Interviewer: The target is a toxin from Gammaproteobacteria, with the sequence: MPAYHLTPDAQADLIEIRRYTIQEWGTNQSQSYLSELRQAISLLAESPSLGKHRTDVGTGVLSFPHGSHVIYYIKHSSHIVVFAVLHQRMLPSHHLTQRNII

The starting nanobody, numbered sequentially rather than by an antibody scheme, is: QVQLVESGGGLVQAGGSLRLSCAASGFTTNNYIMAWFRRAPGKEREFVAAIFISSGGTFYTDSVKGRFTISRDHAKNTVSLQMNSLRPEDTAVYYCAAYDDPGDNEFDPPKTYWGQGTRVTVSA

In silico complex, binder last:
């Protein structure tokens, strides 16, 4: 099993972040930022307890801030599942109620 | 071809200090994380500290905040962990790790590399 899995919703989040950051900062800075996000996700896969418990979002949900975004994930026995990467100003209760958490 | 080599471990009395170093080679960019993990006898490996090489952002586990400092030296391609106010519970093998993502595939996990470890023993 890979160390982490991105749900389709999380993949879409990263695509939107890439589009936005290319527009705002240019290709090189966007690539560096997206790479940092993916590297942070790998760190969380190795040490899931780094995240903050988010019982306000759901049972077992963890969050970890990086840059202007927050990574939302759940720990399974051998890996983590990232189901959202939202801008820090977005309210998770408003944006996550319809997402499948695998 | 990425290689990580730790150094600086040893025996120290409680309250003392050590500085660990991790020499990195084989990376093609500065776009990676370096991290320290440790494994105490009979325990699982645990995260200690990390630094993003390009941005300099740092993260620490709670039990070492204020005592340990992770830093980078771009010229030497090294990352250091300054460990102050050492306690016997800091006794462990310390491993350097790197998480490298060249950015070619947005959805594939970064490649992870591990060093062989350096032993730190803190005596009472």
């Amino acid at each position: 099993m890979p160390a982490y899995h991105l749900t389709p919703d999380a993949q879409a989040d990263l695509i939107e972040i890439r589009r936005y950051t290319i527009q705002e900062w240019g290709t090189n800075q966007s690539q560096s930022y997206l790479s940092e996000l993916r590297q942070a996700i790998s760190l969380l896969a190795e040490s899931p307890s780094l995240g903050k418990h988010r019982t306000d979002v759901g049972t077992g949900v963890l969050s970890f801030p990086h840059g202007s975004h927050v990574i939302y994930y759940i720990k399974h026995s051998s890996h983590i599942v990232v189901f959202a990467v939202l801008h820090q100003r977005m309210l998770p209760s408003h944006h996550l109620t319809q997402r499948n958490i695998i | 071809q990425v290689q990580l080599v730790e150094s600086g471990g040893g025996l120290v009395q409680a309250g003392g200090s050590l500085r660990l170093s991790c020499a990195a080679s084989g990376f093609t960019t500065n776009n990676y994380i370096m991290a320290w993990f440790r494994r105490a006898p009979g325990k699982e490996r645990e995260f200690v500290a990390a630094i993003f090489i390009s941005s300099g952002g740092t993260f620490y586990t709670d039990s070492v905040k204020g005592r340990f400092t992770i830093s980078r030296d771009h010229a030497k391609n090294t990352v250091s962990l300054q460990m102050n106010s050492l306690r016997p519970e800091d006794t462990a093998v310390y491993y350097c790790a790197a998480y490298d993502d060249p950015g070619d595939n947005e959805f594939d996990p970064p490649k992870t590399y591990w060093g062989q470890g350096t032993r730190v023993t803190v005596s009472a």

Designer: Every structure and outcome here comes from computational prediction, and none from an assay.

Interviewer: The first trial pairs D101K and F107I in the binder's CDR3 loop. D101 forms a salt bridge with target R38 and touches Q39, while F107 rests against target Q11 and I15. True or false: the variant is predicted to outperform the starting design.

Designer: False, it is expected to underperform, so the start remains the running best. No reliable bound arrangement emerges. Lysine may repel target R38 and isoleucine may fit less well, but neither swap can be singled out.

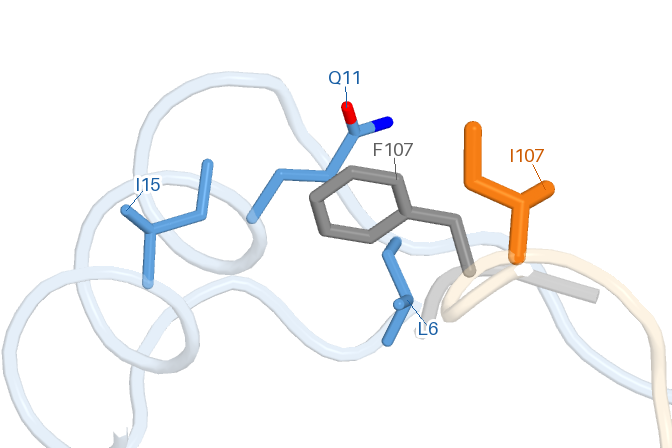
F107I beside target L6, Q11 and I15, with the old side chain gray, the new one orange and target residues blue. Each close-up shows one of several predicted models, with close polar atoms joined by dashes; the text goes by what most predictions agree on, which may be fewer bonds.

Interviewer: Binder P110, also in CDR3, lies against target Y4, R38, Q39 and S42. Does P110T compromise predicted binding?

Designer: No, it matches the running best. Threonine hydrogen-bonds to target S42 through both backbone and side chain, perhaps offsetting the lost packing. Ties aren't carried forward.

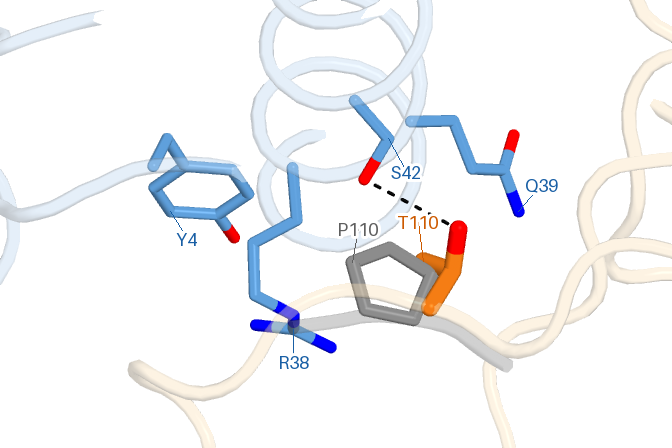
P110T with target Y4, R38, Q39 and S42.

Interviewer: Would a bigger replacement for that proline, P110Y, strengthen the modelled grip?

Designer: No, it stays roughly where it was. Tyrosine keeps the packing against target R38 and Q39 and hydrogen-bonds to S35 and, through its backbone, S42. Hydrogen bonds may gain little when they merely replace bonds to water.

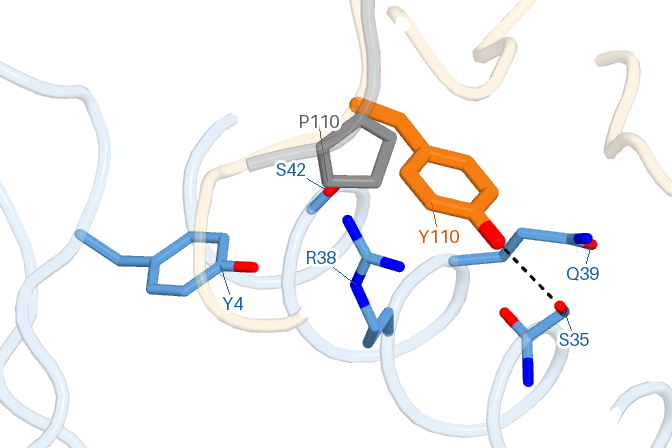
P110Y with target Y4, S35, R38, Q39 and S42.

Interviewer: The backbone of binder N31, in CDR1, hydrogen-bonds to target Q39, and F52, in CDR2, leans on target E36 and H66. Assuming a variant with N31L and F52R were built, would it beat the running best?

Designer: Probably not; it is predicted to fall short. Its placement on the target is uncertain, so contacts can't explain the result. Losing the aromatic ring could matter, but so could losing the asparagine.

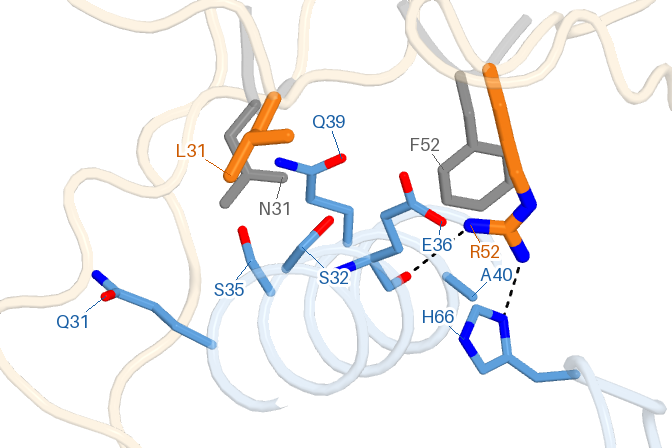
F52R and N31L with target Q31, S32, S35, E36, Q39, A40 and H66.

Interviewer: D101I alone removes the binder's salt bridge to target R38. True or false: it would outperform the running best in predicted binding.

Designer: False, the two would tie. Isoleucine packs against target R38 and Q39, which suggests that nonpolar contact along those long side chains can substitute for the charge pair.

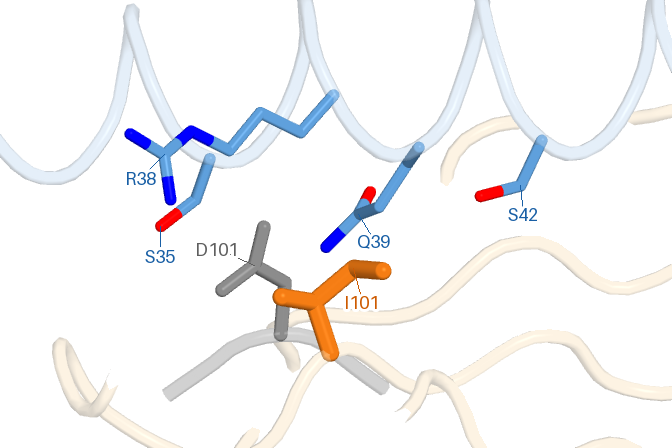
D101I with target S35, R38, Q39 and S42.

Interviewer: Its CDR3 neighbour D100 only grazes target Q39. Does D100K compromise binding?

Designer: No, the prediction matches the running best. Lysine finds no lasting partner on the target, so the sign of the charge here seems unimportant.

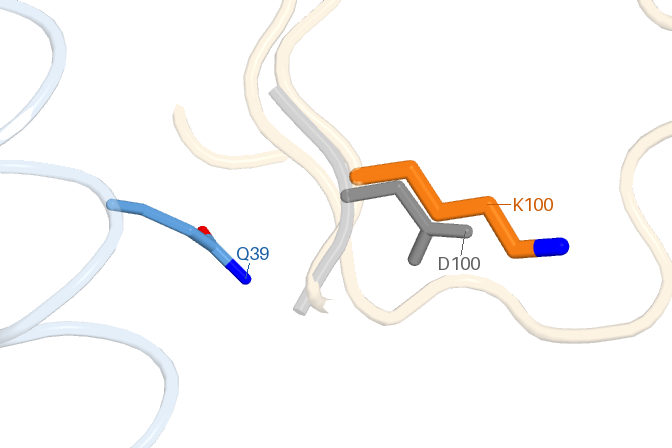
D100K with target Q39.

Interviewer: Binder E106, in CDR3, lies along target R18 and forms a salt bridge with it. Would E106L strengthen the grip?

Designer: Yes, predicted binding strengthens greatly, and this becomes the running best. Leucine nestles among target L14, I15 and L34, and binder F107 also reaches L14. Covering this hydrophobic patch on the target's helices probably pays much more than a salt bridge that competes with water.

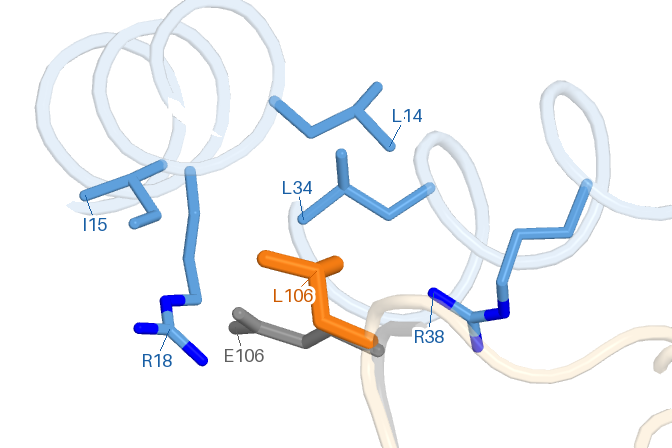
E106L with target L14, I15, R18, L34 and R38.

Interviewer: Binder M34, in CDR1, has no consistent contact with the target. If M34V were built, would it beat the running best?

Designer: Most likely, yes, by the prediction, and it is carried forward. Valine doesn't engage the target either. The backbone of binder I33 gains a hydrogen bond to target Q39 while other contacts drop away. The branched side chain may reposition the loop, but the contacts don't settle the cause.

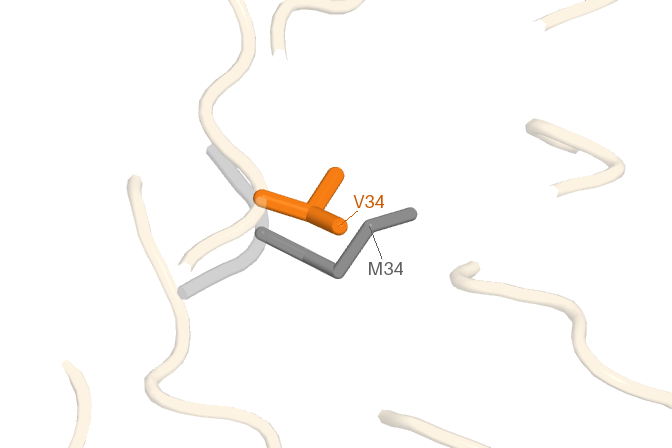
M34V, with no target residue close enough to draw.

Interviewer: Binder N105, in CDR3, makes a backbone hydrogen bond to target R38. True or false: N105D would outperform the running best.

Designer: False, they are predicted to tie. Aspartate keeps that bond and forms no salt bridge, so the backbone appears to do the work here.

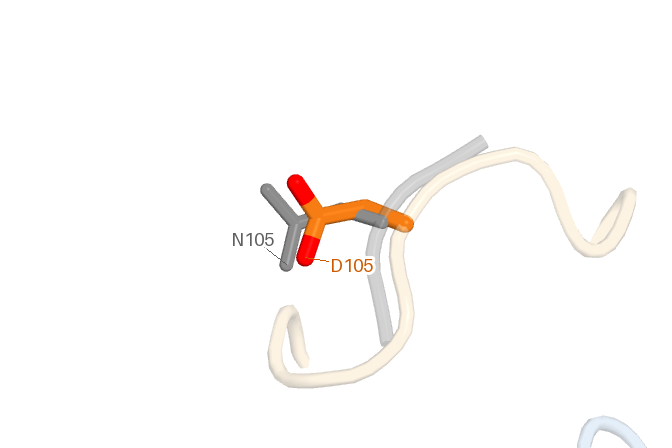
N105D, with no target residue near enough to show.

Interviewer: Binder D100 now makes no regular target contact. Does D100G compromise predicted binding?

Designer: No, it's an improvement and joins the running best. Glycine's backbone hydrogen-bonds to target Q39. Nearby, binder Y99 reaches target L43, and binder D101 and P102 engage target S35, though some CDR1 and CDR2 contacts go. Since lysine changed little, glycine's small size or backbone freedom is a likelier cause than removal of the acid.

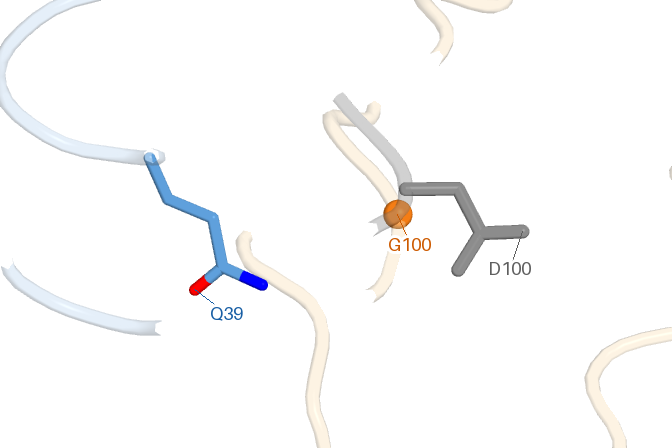
D100G with target Q39.

Interviewer: Binder Y32, in CDR1, brushes target Q39, and F59, in CDR2, sits against target F64. Would Y32F with F59R strengthen the grip?

Designer: No, the pair weakens the modelled grip. F32 stays marginal, while R59 still touches target F64 and adds a hydrogen bond to the backbone of target P65. The contacts don't explain the drop. Arginine may suit this nonpolar spot poorly, but neither swap is isolated.

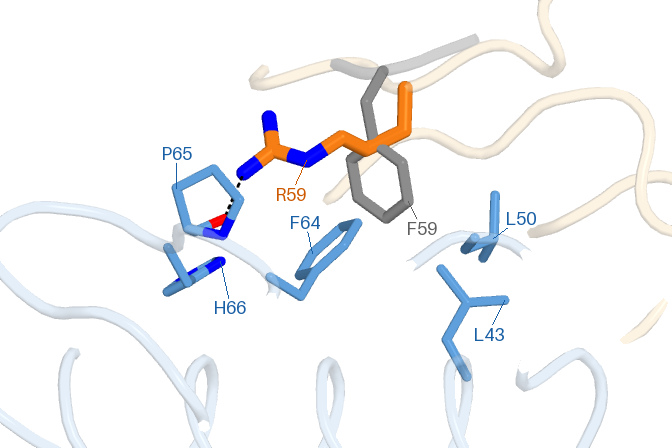
F59R with target L43, L50, F64, P65 and H66.

Interviewer: Binder S54, in CDR2, scarcely reaches target S32 and E36. Assuming S54L were built, would it beat the running best?

Designer: Probably not; they're predicted to be even. Leucine rests on target S32, a small polar residue that presumably offers little hydrophobic surface to bury.

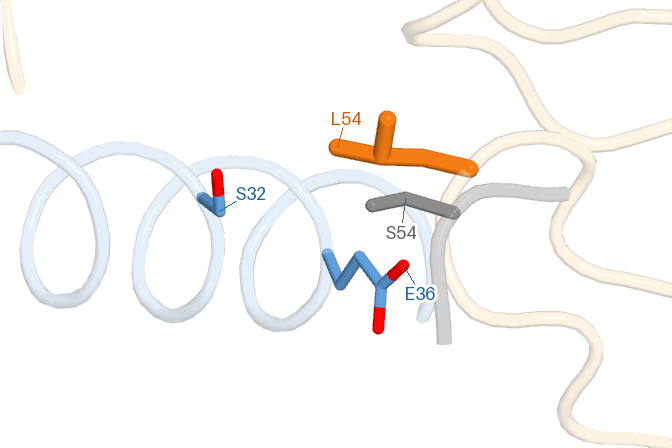
S54L with target S32 and E36.

Interviewer: Binder I33, in CDR1, contacts target Q39, while D108, in CDR3, skims target Y4 and R38. True or false: I33M with D108A would outperform the running best.

Designer: True, it is predicted to, and both swaps are kept. Methionine holds target Q39 and extends to L43, while binder Y99 gains a backbone hydrogen bond to Q39. Alanine remains at the fringe. The longer nonpolar side chain is a plausible reason, but either swap could be responsible.

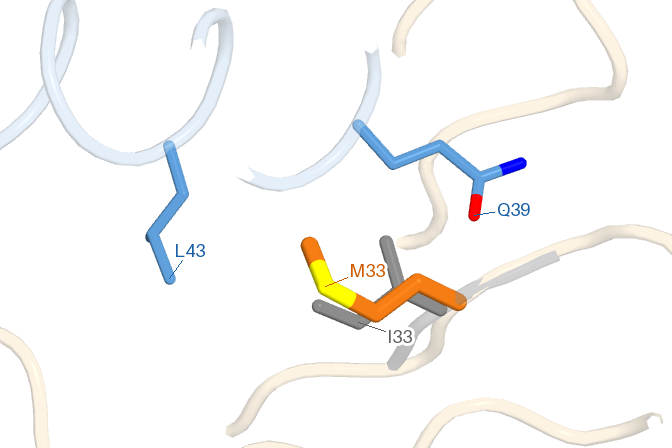
I33M with target Q39 and L43.

Interviewer: Binder F52 still meets target E36 and H66, and the backbone of G103, in CDR3, hydrogen-bonds to target R38. Does F52L with G103D compromise binding?

Designer: Yes, it compromises predicted binding. Leucine keeps target E36 but loses H66, and aspartate no longer holds R38. The ring's breadth and glycine's flexibility may both matter, though their shares can't be separated.

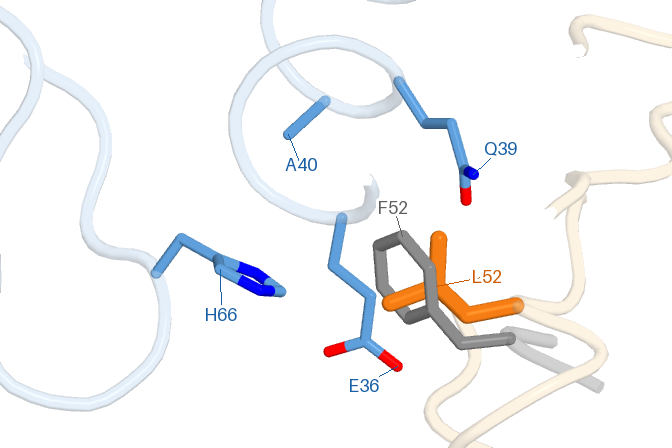
F52L with target E36, Q39, A40 and H66.

Interviewer: Binder M33 spans target Q39 and L43. Would M33D strengthen the grip?

Designer: No, it weakens the predicted grip severely. Aspartate still touches target Q39, but loses L43 and brings a negative charge close to E36. Repulsion probably compounds the loss of hydrophobic packing.

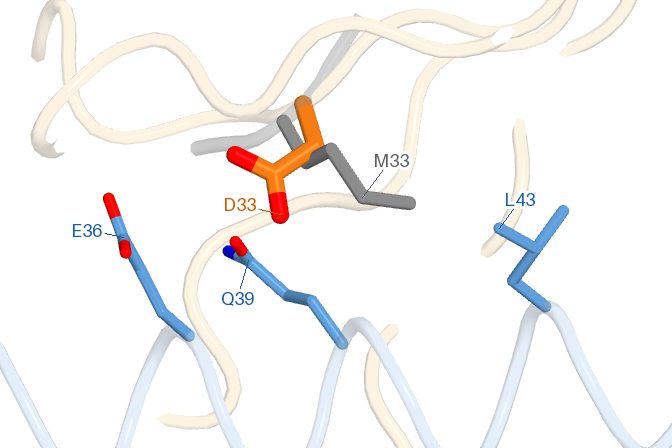
M33D with target E36, Q39 and L43.

Interviewer: Take M33L at that position, together with F107H. Binder F107 currently lies against target L6, Q11 and I15. If built, would this variant beat the running best?

Designer: Probably not; the prediction has them even. Leucine preserves methionine's contacts with target Q39 and L43. Histidine gives up target L6 and I15 but touches and hydrogen-bonds to Q11, possibly a fair exchange.

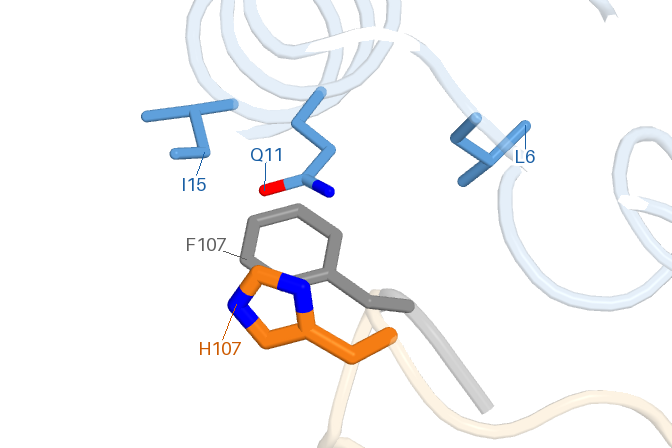
F107H with target L6, Q11 and I15.

Interviewer: Binder S54 now just grazes target S32. True or false: S54H would outperform the running best.

Designer: False, a tie is expected. Histidine settles against target S32 as leucine did, suggesting that extra bulk at this edge earns little.

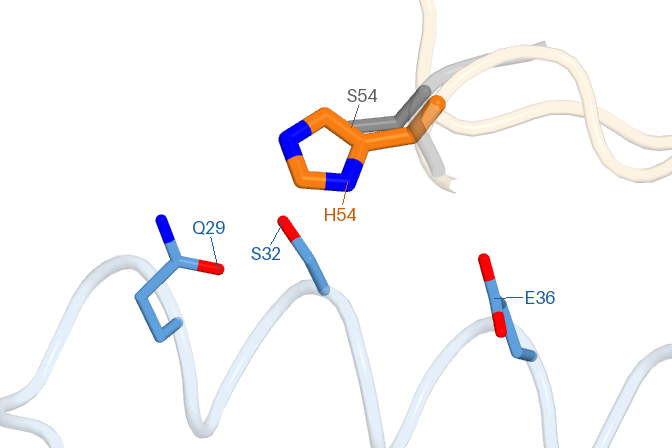
S54H with target Q29, S32 and E36.

Interviewer: Binder S55, in CDR2, hydrogen-bonds to target E36, and binder A108 hardly reaches target Y4 and R38. Does S55Y with A108Q compromise predicted binding?

Designer: No, it matches the running best. Tyrosine packs against target E36, perhaps compensating for the missing hydrogen bond, and glutamine stays peripheral.

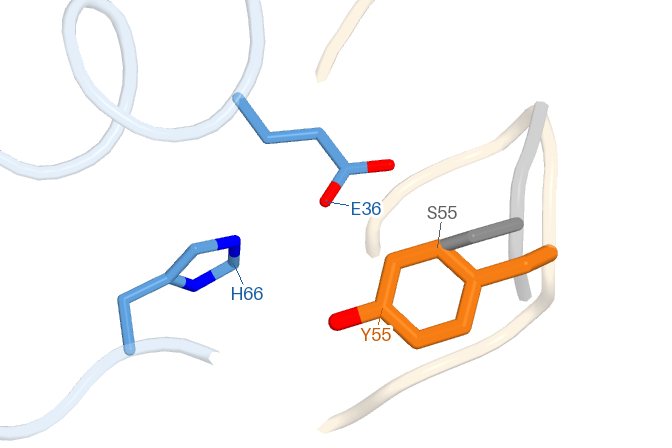
S55Y with target E36 and H66.

Interviewer: In CDR3, binder Y99 and G100 both make backbone hydrogen bonds to target Q39, and Y99 covers target Q39, S42 and L43. Would Y99N with G100N strengthen the grip?

Designer: No, the computed grip weakens. N99 still engages target Q39 but loses S42 and L43, and N100 has no stable contact. Binder P102 also stops packing against target S35 and R38. Losing the ring, the glycine or both probably unsettles the loop.

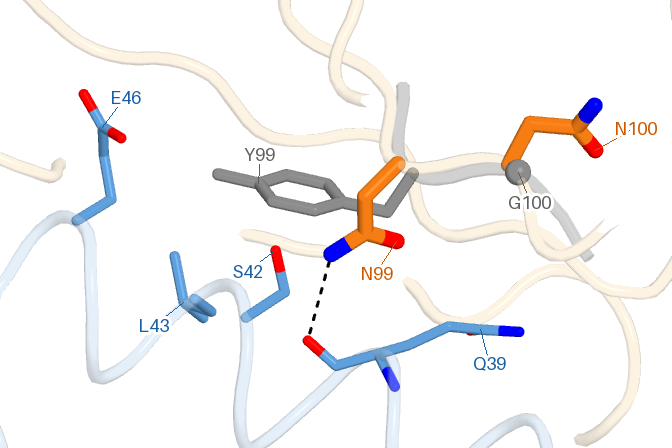
Y99N and G100N with target Q39, S42, L43 and E46.

Interviewer: Which design ranks highest overall?

Designer: The one carrying I33M, M34V, D100G, E106L and D108A, which is predicted to bind far better than the start, with a confidently modelled interface: QVQLVESGGGLVQAGGSLRLSCAASGFTTNNYMVAWFRRAPGKEREFVAAIFISSGGTFYTDSVKGRFTISRDHAKNTVSLQMNSLRPEDTAVYYCAAYGDPGDNLFAPPKTYWGQGTRVTVSA

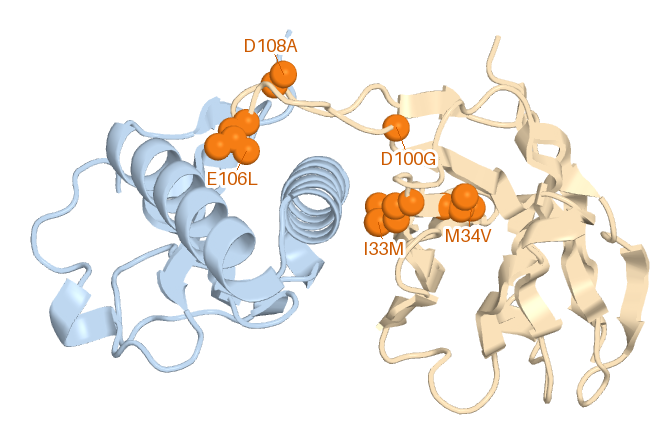
The whole final complex, with the target pale blue, the binder pale orange and side chains that differ from the start as orange spheres.

Interviewer: What does this target want from a binder?

Designer: The predictions favor nonpolar side chains on the hydrophobic patches of its helices. The clearest case is leucine at binder 106, against target L14, I15 and L34. At binder 33 they favor methionine or leucine, reaching target Q39 and L43. They also favor glycine at binder 100, bonding through its backbone to target Q39, and valine at 34, which probably acts indirectly.

The favored design keeps its aromatic residues: binder F52 on target E36 and H66, F59 on target L43 and F64, Y99 on target Q39, S42 and L43, and F107 on target L6, Q11 and I15, where histidine also seems tolerated. That evidence comes from paired swaps. In the binder's framework, F37 and F47 cover target L43 and R45 pairs with target E46, though no trial varies them.

The predictions argue most strongly against aspartate at binder 33, near target E36, and more tentatively against arginine at binder 52 or 59, lysine at 101 and aspartate at 103. The swaps tried at binder 54, 55, 105 and 110 bring no gain, so an added contact alone is a poor guide to predicted binding.